# A nanobody against an ImmA/IrrE family metallo-endopeptidase

The binder, a nanobody, covers a surface of short helical stretches and loops, rich in aromatic, proline and methionine side chains. This surface belongs to an ImmA/IrrE family metallo-endopeptidase from Gammaproteobacteria.

Target sequence: MRRRDKFMDELTTLQKILTFLAEIDIEAREAHIEQKTFLPGILIDKGKLIFDKDKMKNPGDLLHEAGHIAVTEFAARGTLSGDVYTAGHSPADEMAAIAWSWAALQFIGLPSQILFHQDGYKGASENYIETFSQGQGFGYPMLVYYGLCLAPETKEGYPSMCSWLRD

Starting nanobody: QVQLVESGGGLVQPGGSLRLSCVASGFPPGIYSMNWFRQAPGKEREFVAGVFSEGGLTYYADSVKGRFTVSRDDAKNTVYLQMNSLKPEDTGVYYCKREDLERVTWLWGQGTQVTVSS

Structure prediction before any mutation:
């Protein structure tokens, strides 16, 4: 355990996130992104993540965008492209993606500030960290409704996940 | 200042129906969700049903899906929970919860008792 923990500690935050995404079958590909994106250096192309290492500021944003892919129905996932905000995602989709990304963060074992960083969430990152850390996080009922996890009051309930990708 | 007030609880026989109301007042405009939770004696509070302020998406716990319907009336700042085909296991205190999705804050109502018994 300690030798494995020390080995994992030497992986970068980005490498840990990419390893997780590969394990759950969310493709992430490095490429140059010429256009300006809402999340610096990240976009979705036909249900797959594209990231530009030179432009990306916060690797935790990959988990947020992965959340949008994950909570999108399988039949619609392959048509998901571009900036999620301009693609017309609802507040329900946003909160489901946030709840999903928090569960992913806990599973990987990354610090809360990796996801809820100072540059994002319209300055509400500290509120998100406090709310989710206290077990008061929003959006998990959507994940339960989608069949991705059990209710948090059960033994293996949220933030533990039964599945990472919505059918 | 800000307030959530539940009403409509009571005693009902198995198979009966009740309609709960949650009236919200004093809240700033914005994007939010309204949620119903319930708590039976000796158990933790559990999610029942919810609705988002934008798009009107509703979502339900498996135990109530097909029997309960959540709806809202924006003109009255009210969210309803229509509970049909009630069972003894639906007994508990029902709470309204408002989640402000922009400020990342929440507020609970005081609850209304629902008892399903012969």
């Amino acid at each position: 355990m300690r030798r494995r923990d020390k080995f994992m500690d030497e992986l970068t935050t980005l490498q840990k996130i990419l390893t997780f995404l590969a394990e759950i079958d969310i493709e992430a590909r490095e490429a140059h992104i010429e256009q300006k994106t809402f999340l610096p250096g990240i976009l979705i192309d036909k249900g797959k993540l594209i990231f530009d290492k030179d432009k990306m500021k916060n690797p935790g944003d990959l988990l947020h965008e992965a959340g949008h892919i994950a909570v999108t129905e399988f039949a619609a996932r392959g048509t998901l492209s571009g900036d999620v905000y301009t693609a017309g995602h609802s507040p329900a989709d946003e909160m489901a993606a946030i709840a999903w990304s928090w569960a992913a963060l806990q599973f990987i074992g990354l610090p809360s500030q990796i996801l809820f960083h100072q540059d994002g969430y319209k300055g509400a990152s500290e509120n998100y960290i406090e709310t989710f850390s206290q077990g008061q996080g929003f959006g998990y009922p959507m994940l339960v409704y989608y069949g991705l996890c059990l209710a948090p009051e059960t033994k293996e309930g949220y933030p533990s996940m039964c599945s990472w990708l919505r059918d | 200042q800000v307030q959530l007030v539940e009403s409509g609880g009571g005693l009902v026989q198995p198979g009966g129906s009740l309609r709960l109301s949650c009236v919200a007042s004093g809240f700033p405009p914005g994007i939010y969700s309204m949620n119903w939770f319930r708590q039976a004696p000796g158990k933790e509070r559990e999610f029942v049903a919810g609705v988002f302020s934008e798009g009107g998406l509703t979502y339900y716990a498996d135990s109530v899906k097909g029997r309960f319907t959540v709806s809202r009336d924006d003109a009255k700042n009210t969210v309803y929970l229509q509970m049909n085909s009630l069972k003894p296991e639906d007994t508990g205190v029902y709470y309204c919860k408002r989640e402000d999705l922009e400020r990342v804050t929440w507020l609970w109502g005081q609850g209304t008792q629902v008892t399903v018994s012969s």

All structures and outcomes here are computed, with each effect inferred by comparing predicted interfaces, and none is measured. Numbering is sequential along each chain, not by an antibody scheme. Every substitution is made in the binder's running best, initially the starting nanobody.

## Trial 1: I31Y and E99N

I31 in CDR1 rests on target P91, and E99 in CDR3 on target F138. Predicted binding is much weaker with the pair. Both new residues keep those partners, but binder Y59 loses target Y145 and binder W106 loses target F138, so the cost may lie elsewhere in the interface.

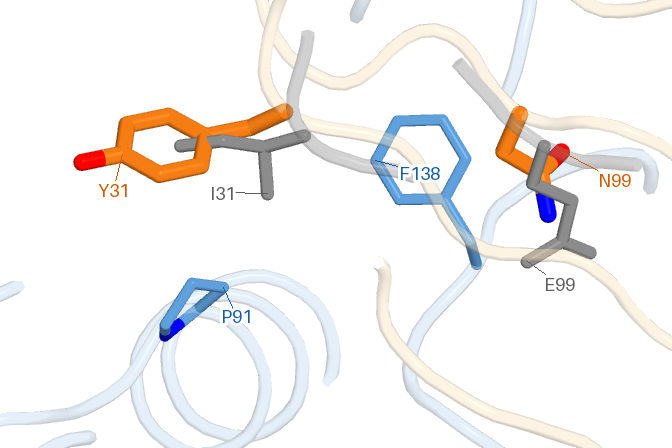
I31Y and E99N near target P91 and F138, with old side chains gray, new ones orange and target residues blue. Dashes in these pictures mark polar contacts in a single prediction; the text counts only contacts that most of the models share.

## Trial 2: M34I, F52E and L57K

M34 in CDR1 has no steady contact. In CDR2, F52 packs against target P91, A92 and M142, and L57 grazes the last two. The set is predicted to stabilize the complex and becomes the running best.

E52 hydrogen-bonds to target S90 and the backbone of A92, while I34 and K57 make no lasting contact. The pose shifts, bringing binder N35 and F37 onto target P141. A carboxylate plausibly suits the polar groups at this helix start, though the three substitutions share the credit.

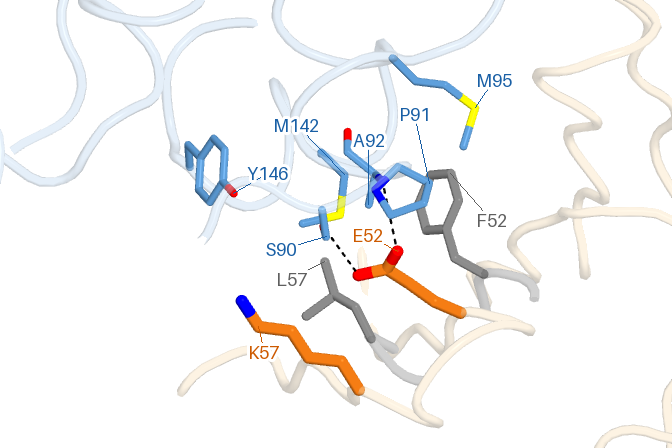
F52E and L57K near target S90, P91, A92 and M142.

## Trial 3: S33P, E52F and L101Y

S33 in CDR1 brushes target A92 and M95, E52 makes its two hydrogen bonds, and L101 in CDR3 lies against target P91, E94, M95 and F138. The combination is predicted to be highly damaging, and no reliable pose emerges. Phenylalanine cannot make the glutamate's bonds, and proline may strain CDR1.

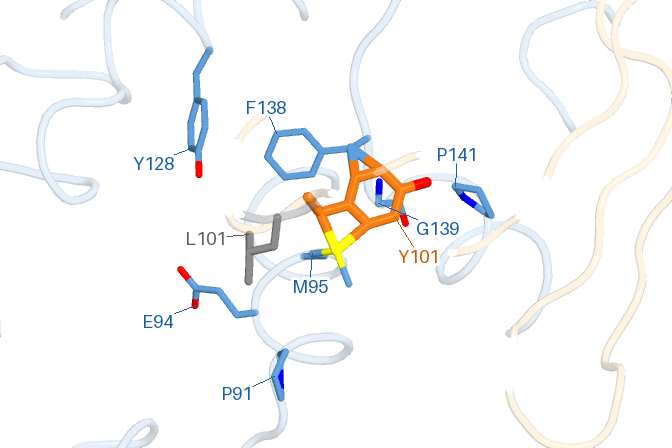
L101Y near target P91, E94, M95 and F138.

## Trial 4: Y59G, D100N and W106E

Y59 in CDR2 packs against target M142 and Y145. In CDR3, D100 skims target F138, while W106 covers target G137 and F138 and bonds to the G137 backbone. This variant is predicted to bind far worse. Its placement is uncertain, but removing two large aromatic side chains probably sacrifices much packing.

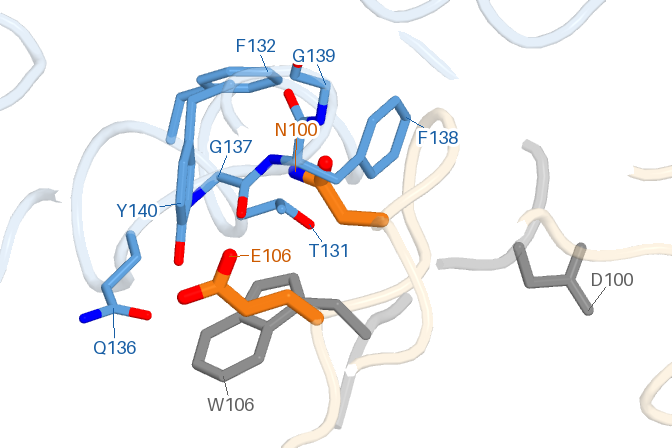
W106E and D100N, overlaid on the earlier pose, near target G137, F138 and Y140.

## Trial 5: E54I and K97I

E54 in CDR2 only grazes target P91. K97 in CDR3 lies against target Y140, hydrogen-bonding to it and to the backbone of target G137. The pair is predicted to be advantageous and joins the running best.

I97 packs on target P141, and I54 has no steady partner. Binder E99 gains target M95, while binder L101 leaves target F138. Burying a nonpolar side chain may cost less than burying a lysine, even one with hydrogen bonds, although E54I could also contribute.

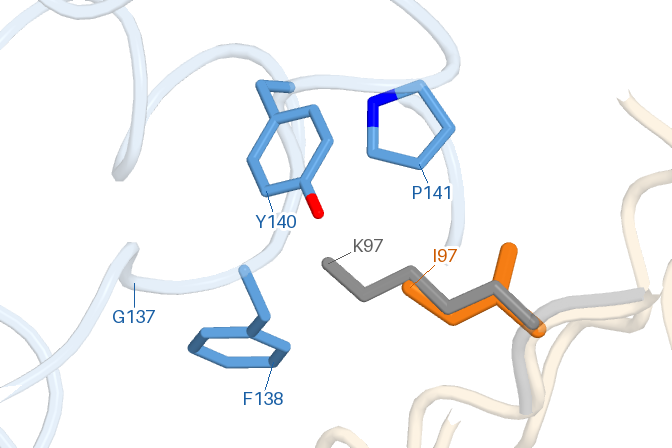
K97I near target G137, Y140 and P141.

## Trial 6: E52F, L101F and W106Y

E52 bonds to target S90 and A92, L101 touches target P91, E94 and M95, and W106 covers target G137 and F138. Together the substitutions are predicted to destabilize the complex severely, leaving no dependable pose. Although the starting design accommodates F52, the shifted pose may rely on the glutamate.

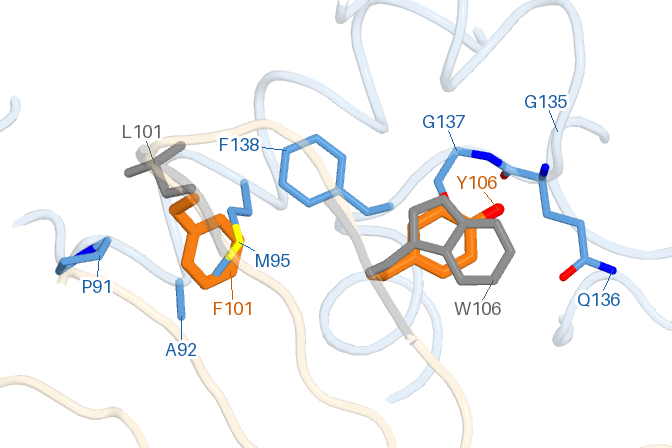
L101F and W106Y, overlaid on the earlier pose, near target P91, M95, G137 and F138.

## Trial 7: Y59F and L101M

Y59 sits against target M142 and Y145, and L101 against target P91, E94 and M95. Predicted binding is weaker. F59 keeps both partners and adds target A92, while M101 trades target P91 for F138. Binder V104 slips off target N127, and binder W106 off target F138. These mixed changes do not clearly explain the decline.

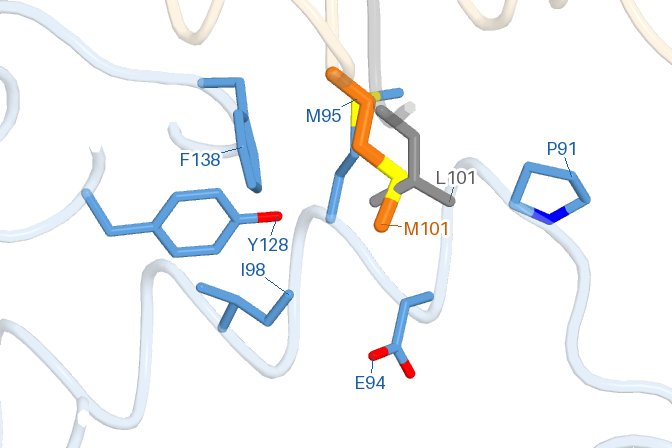
L101M near target P91, E94, M95 and F138.

## Trial 8: I97V, L101K and V104L

I97 touches target P141, and L101 the target's P91, E94 and M95. V104 in CDR3 packs on target N127 and Y128, with a backbone hydrogen bond to target T131. The variant is predicted to bind much worse and cannot be placed with confidence. Lysine may be costly on a largely nonpolar patch, even beside target E94.

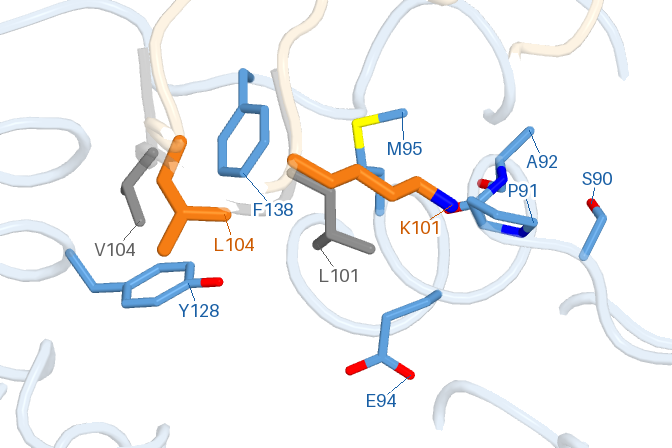
V104L and L101K, overlaid on the earlier pose, near target E94, M95 and Y128.

## Trial 9: Y59L and W106Q

Y59 contacts target M142 and Y145, and W106 contacts target G137 and F138. The pair is predicted to be very damaging. L59 retains its partners, and Q106 hydrogen-bonds to target Y140 and the G137 backbone but leaves F138. Binder N35, F37 and L101 also lose packing, which the new bonds apparently cannot repay.

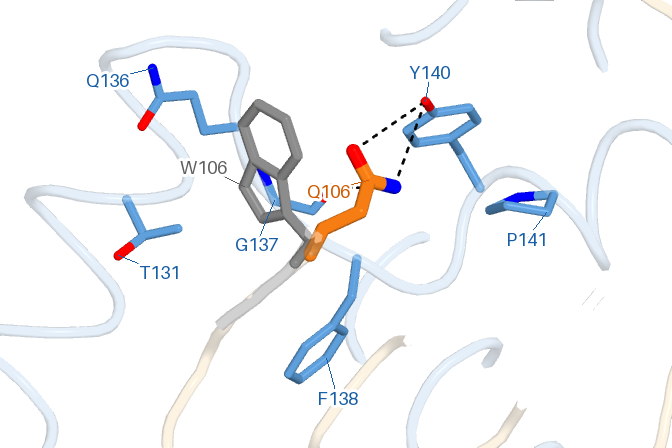
W106Q near target G137, F138 and Y140.

## Trial 10: E99R and L101V

E99 now packs against target M95, F138 and P141 and bonds to the backbone of target G139. L101 rests on target P91, E94 and M95. Predicted binding is far weaker, with no settled pose. Arginine's side chain cannot accept a backbone hydrogen bond as glutamate's can, and valine may fall short of leucine's partners.

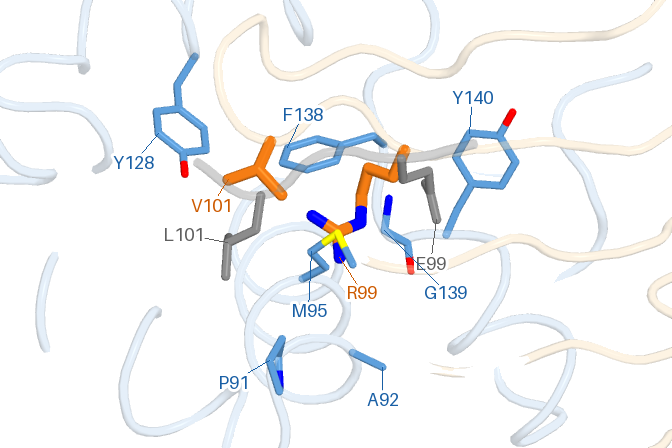
E99R and L101V, overlaid on the earlier pose, near target P91, M95, F138 and G139.

## Trial 11: E99Y and D100E

E99 lies between target M95, F138, G139 and P141, while D100 just reaches target F138. The substitutions are predicted to destabilize the complex greatly, and the pose is unresolved. Tyrosine may fit the glutamate's niche poorly, or lengthening residue 100 may disturb CDR3.

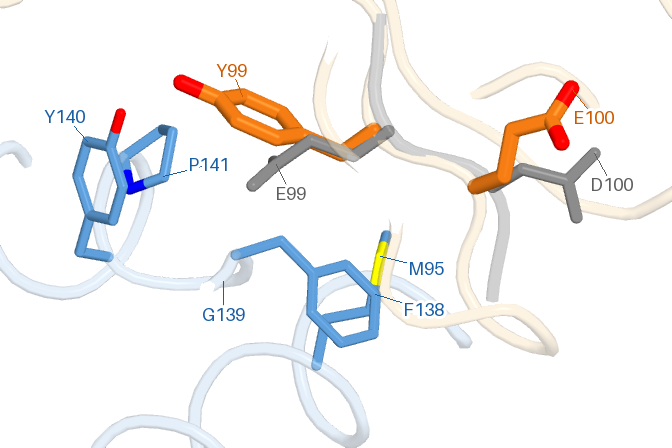
E99Y and D100E, overlaid on the earlier pose, near target M95, F138, G139 and P141.

## Trial 12: I54L, L101Y and V104I

I54 has no steady contact, L101 meets target P91, E94 and M95, and V104 meets target N127, Y128 and T131. The set is predicted to be tolerated, with about the same binding, and is not carried forward.

L54 reaches target P91, Y101 spans target P91, A92, M95 and F138, and I104 packs on target Y128, T131 and F138, keeping its backbone bond. Binder E99 loses target M95, so gains and losses may cancel. Position 101 can evidently hold a ring, which suggests that L101Y alone does not explain trial 3.

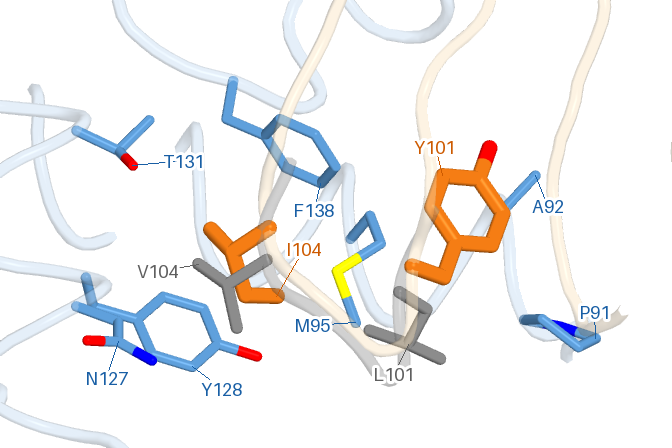
L101Y and V104I near target P91, M95, Y128, T131 and F138.

## Trial 13: I54N, D100V and L101F

I54 lacks a steady partner, D100 skims target F138, and L101 packs on target P91, E94 and M95. This design is predicted to bind far worse, with no trustworthy pose. Since tyrosine can fit at 101, ring size is an unlikely cause, and D100 may instead help shape CDR3.

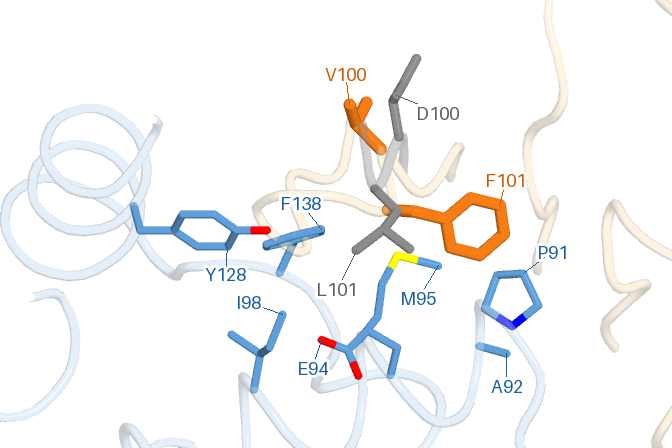
L101F and D100V, overlaid on the earlier pose, near target P91, M95 and F138.

## Trial 14: S33G, Y59H and D100N

S33 lightly touches target A92 and M95, Y59 packs on target M142 and Y145, and D100 grazes target F138. Predicted binding is much weaker, and the nanobody's position is uncertain. Histidine offers less nonpolar surface than tyrosine, and the other two substitutions may loosen their loops.

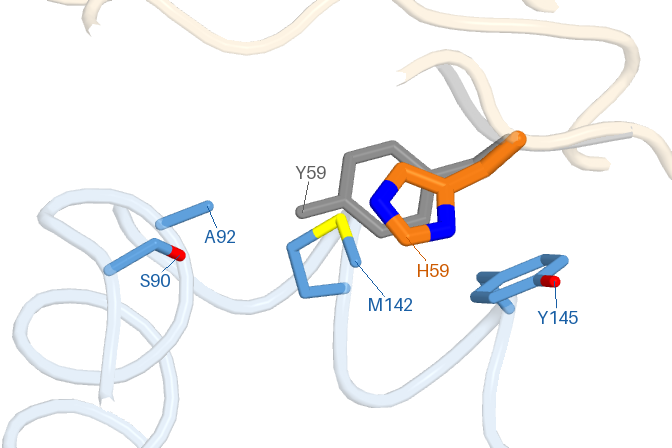
Y59H, overlaid on the earlier pose, near target A92, M142 and Y145.

## Trial 15: E99H and D100L

E99 bonds to the target's G139 backbone amid M95, F138 and P141, with D100 at the edge of target F138. The pair is predicted to be severely damaging and yields no clear pose. Both acidic side chains disappear, perhaps removing an anchor and a support for the loop together.

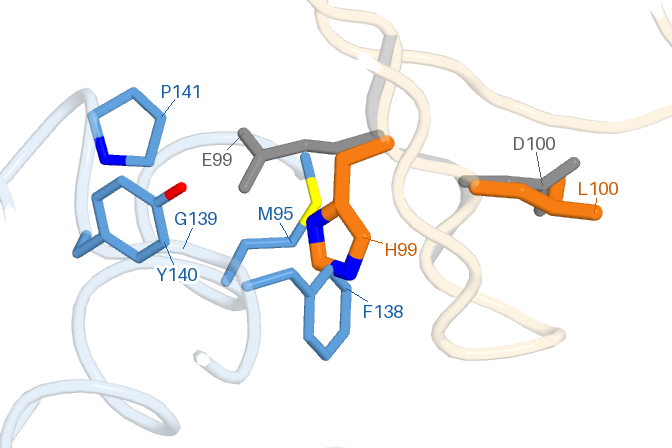
E99H and D100L, overlaid on the earlier pose, near target M95, F138 and G139.

## The overall best design

The best design comes from trial 5 and carries M34I, F52E, E54I, L57K and K97I. It has a confidently modelled interface and is predicted to bind far better than the start.

Final nanobody: QVQLVESGGGLVQPGGSLRLSCVASGFPPGIYSINWFRQAPGKEREFVAGVESIGGKTYYADSVKGRFTVSRDDAKNTVYLQMNSLKPEDTGVYYCIREDLERVTWLWGQGTQVTVSS

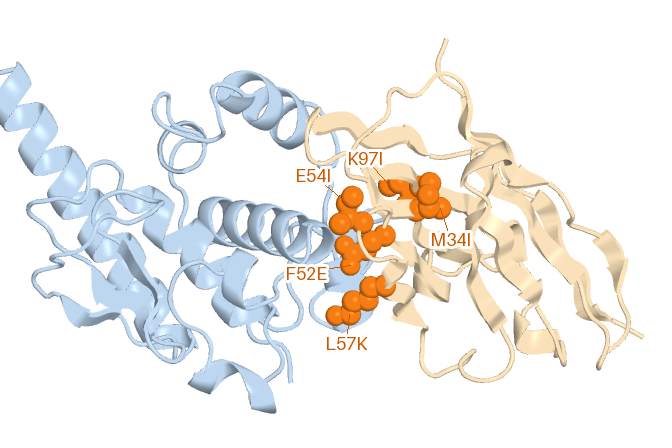
The final complex, with the target pale blue, the binder pale orange and side chains that differ from the start as orange spheres.

## What this target wants from a binder

The predictions favor nonpolar packing held in place by a few polar anchors. Binder I97, N35, F37 and F47 gather around target P141, and binder Y59 covers target M142 and Y145. Binder W106 lies over target G137 and F138, and binder W108 against target Y140. Positions 101 and 104 suit hydrophobic side chains facing target M95 and Y128, respectively: leucine and valine serve, and tyrosine and isoleucine are tolerated alongside I54L.

The favored anchors are binder E52 at target S90 and A92, and binder E99 at the target's G139 backbone. Framework R45 adds a salt bridge to target E153.

The predictions argue against restoring F52 in the shifted pose, shrinking Y59 or W106, and replacing E99 or D100, although D100 hardly contacts the target. Because no substitution is tested alone, these preferences remain inferences from combinations.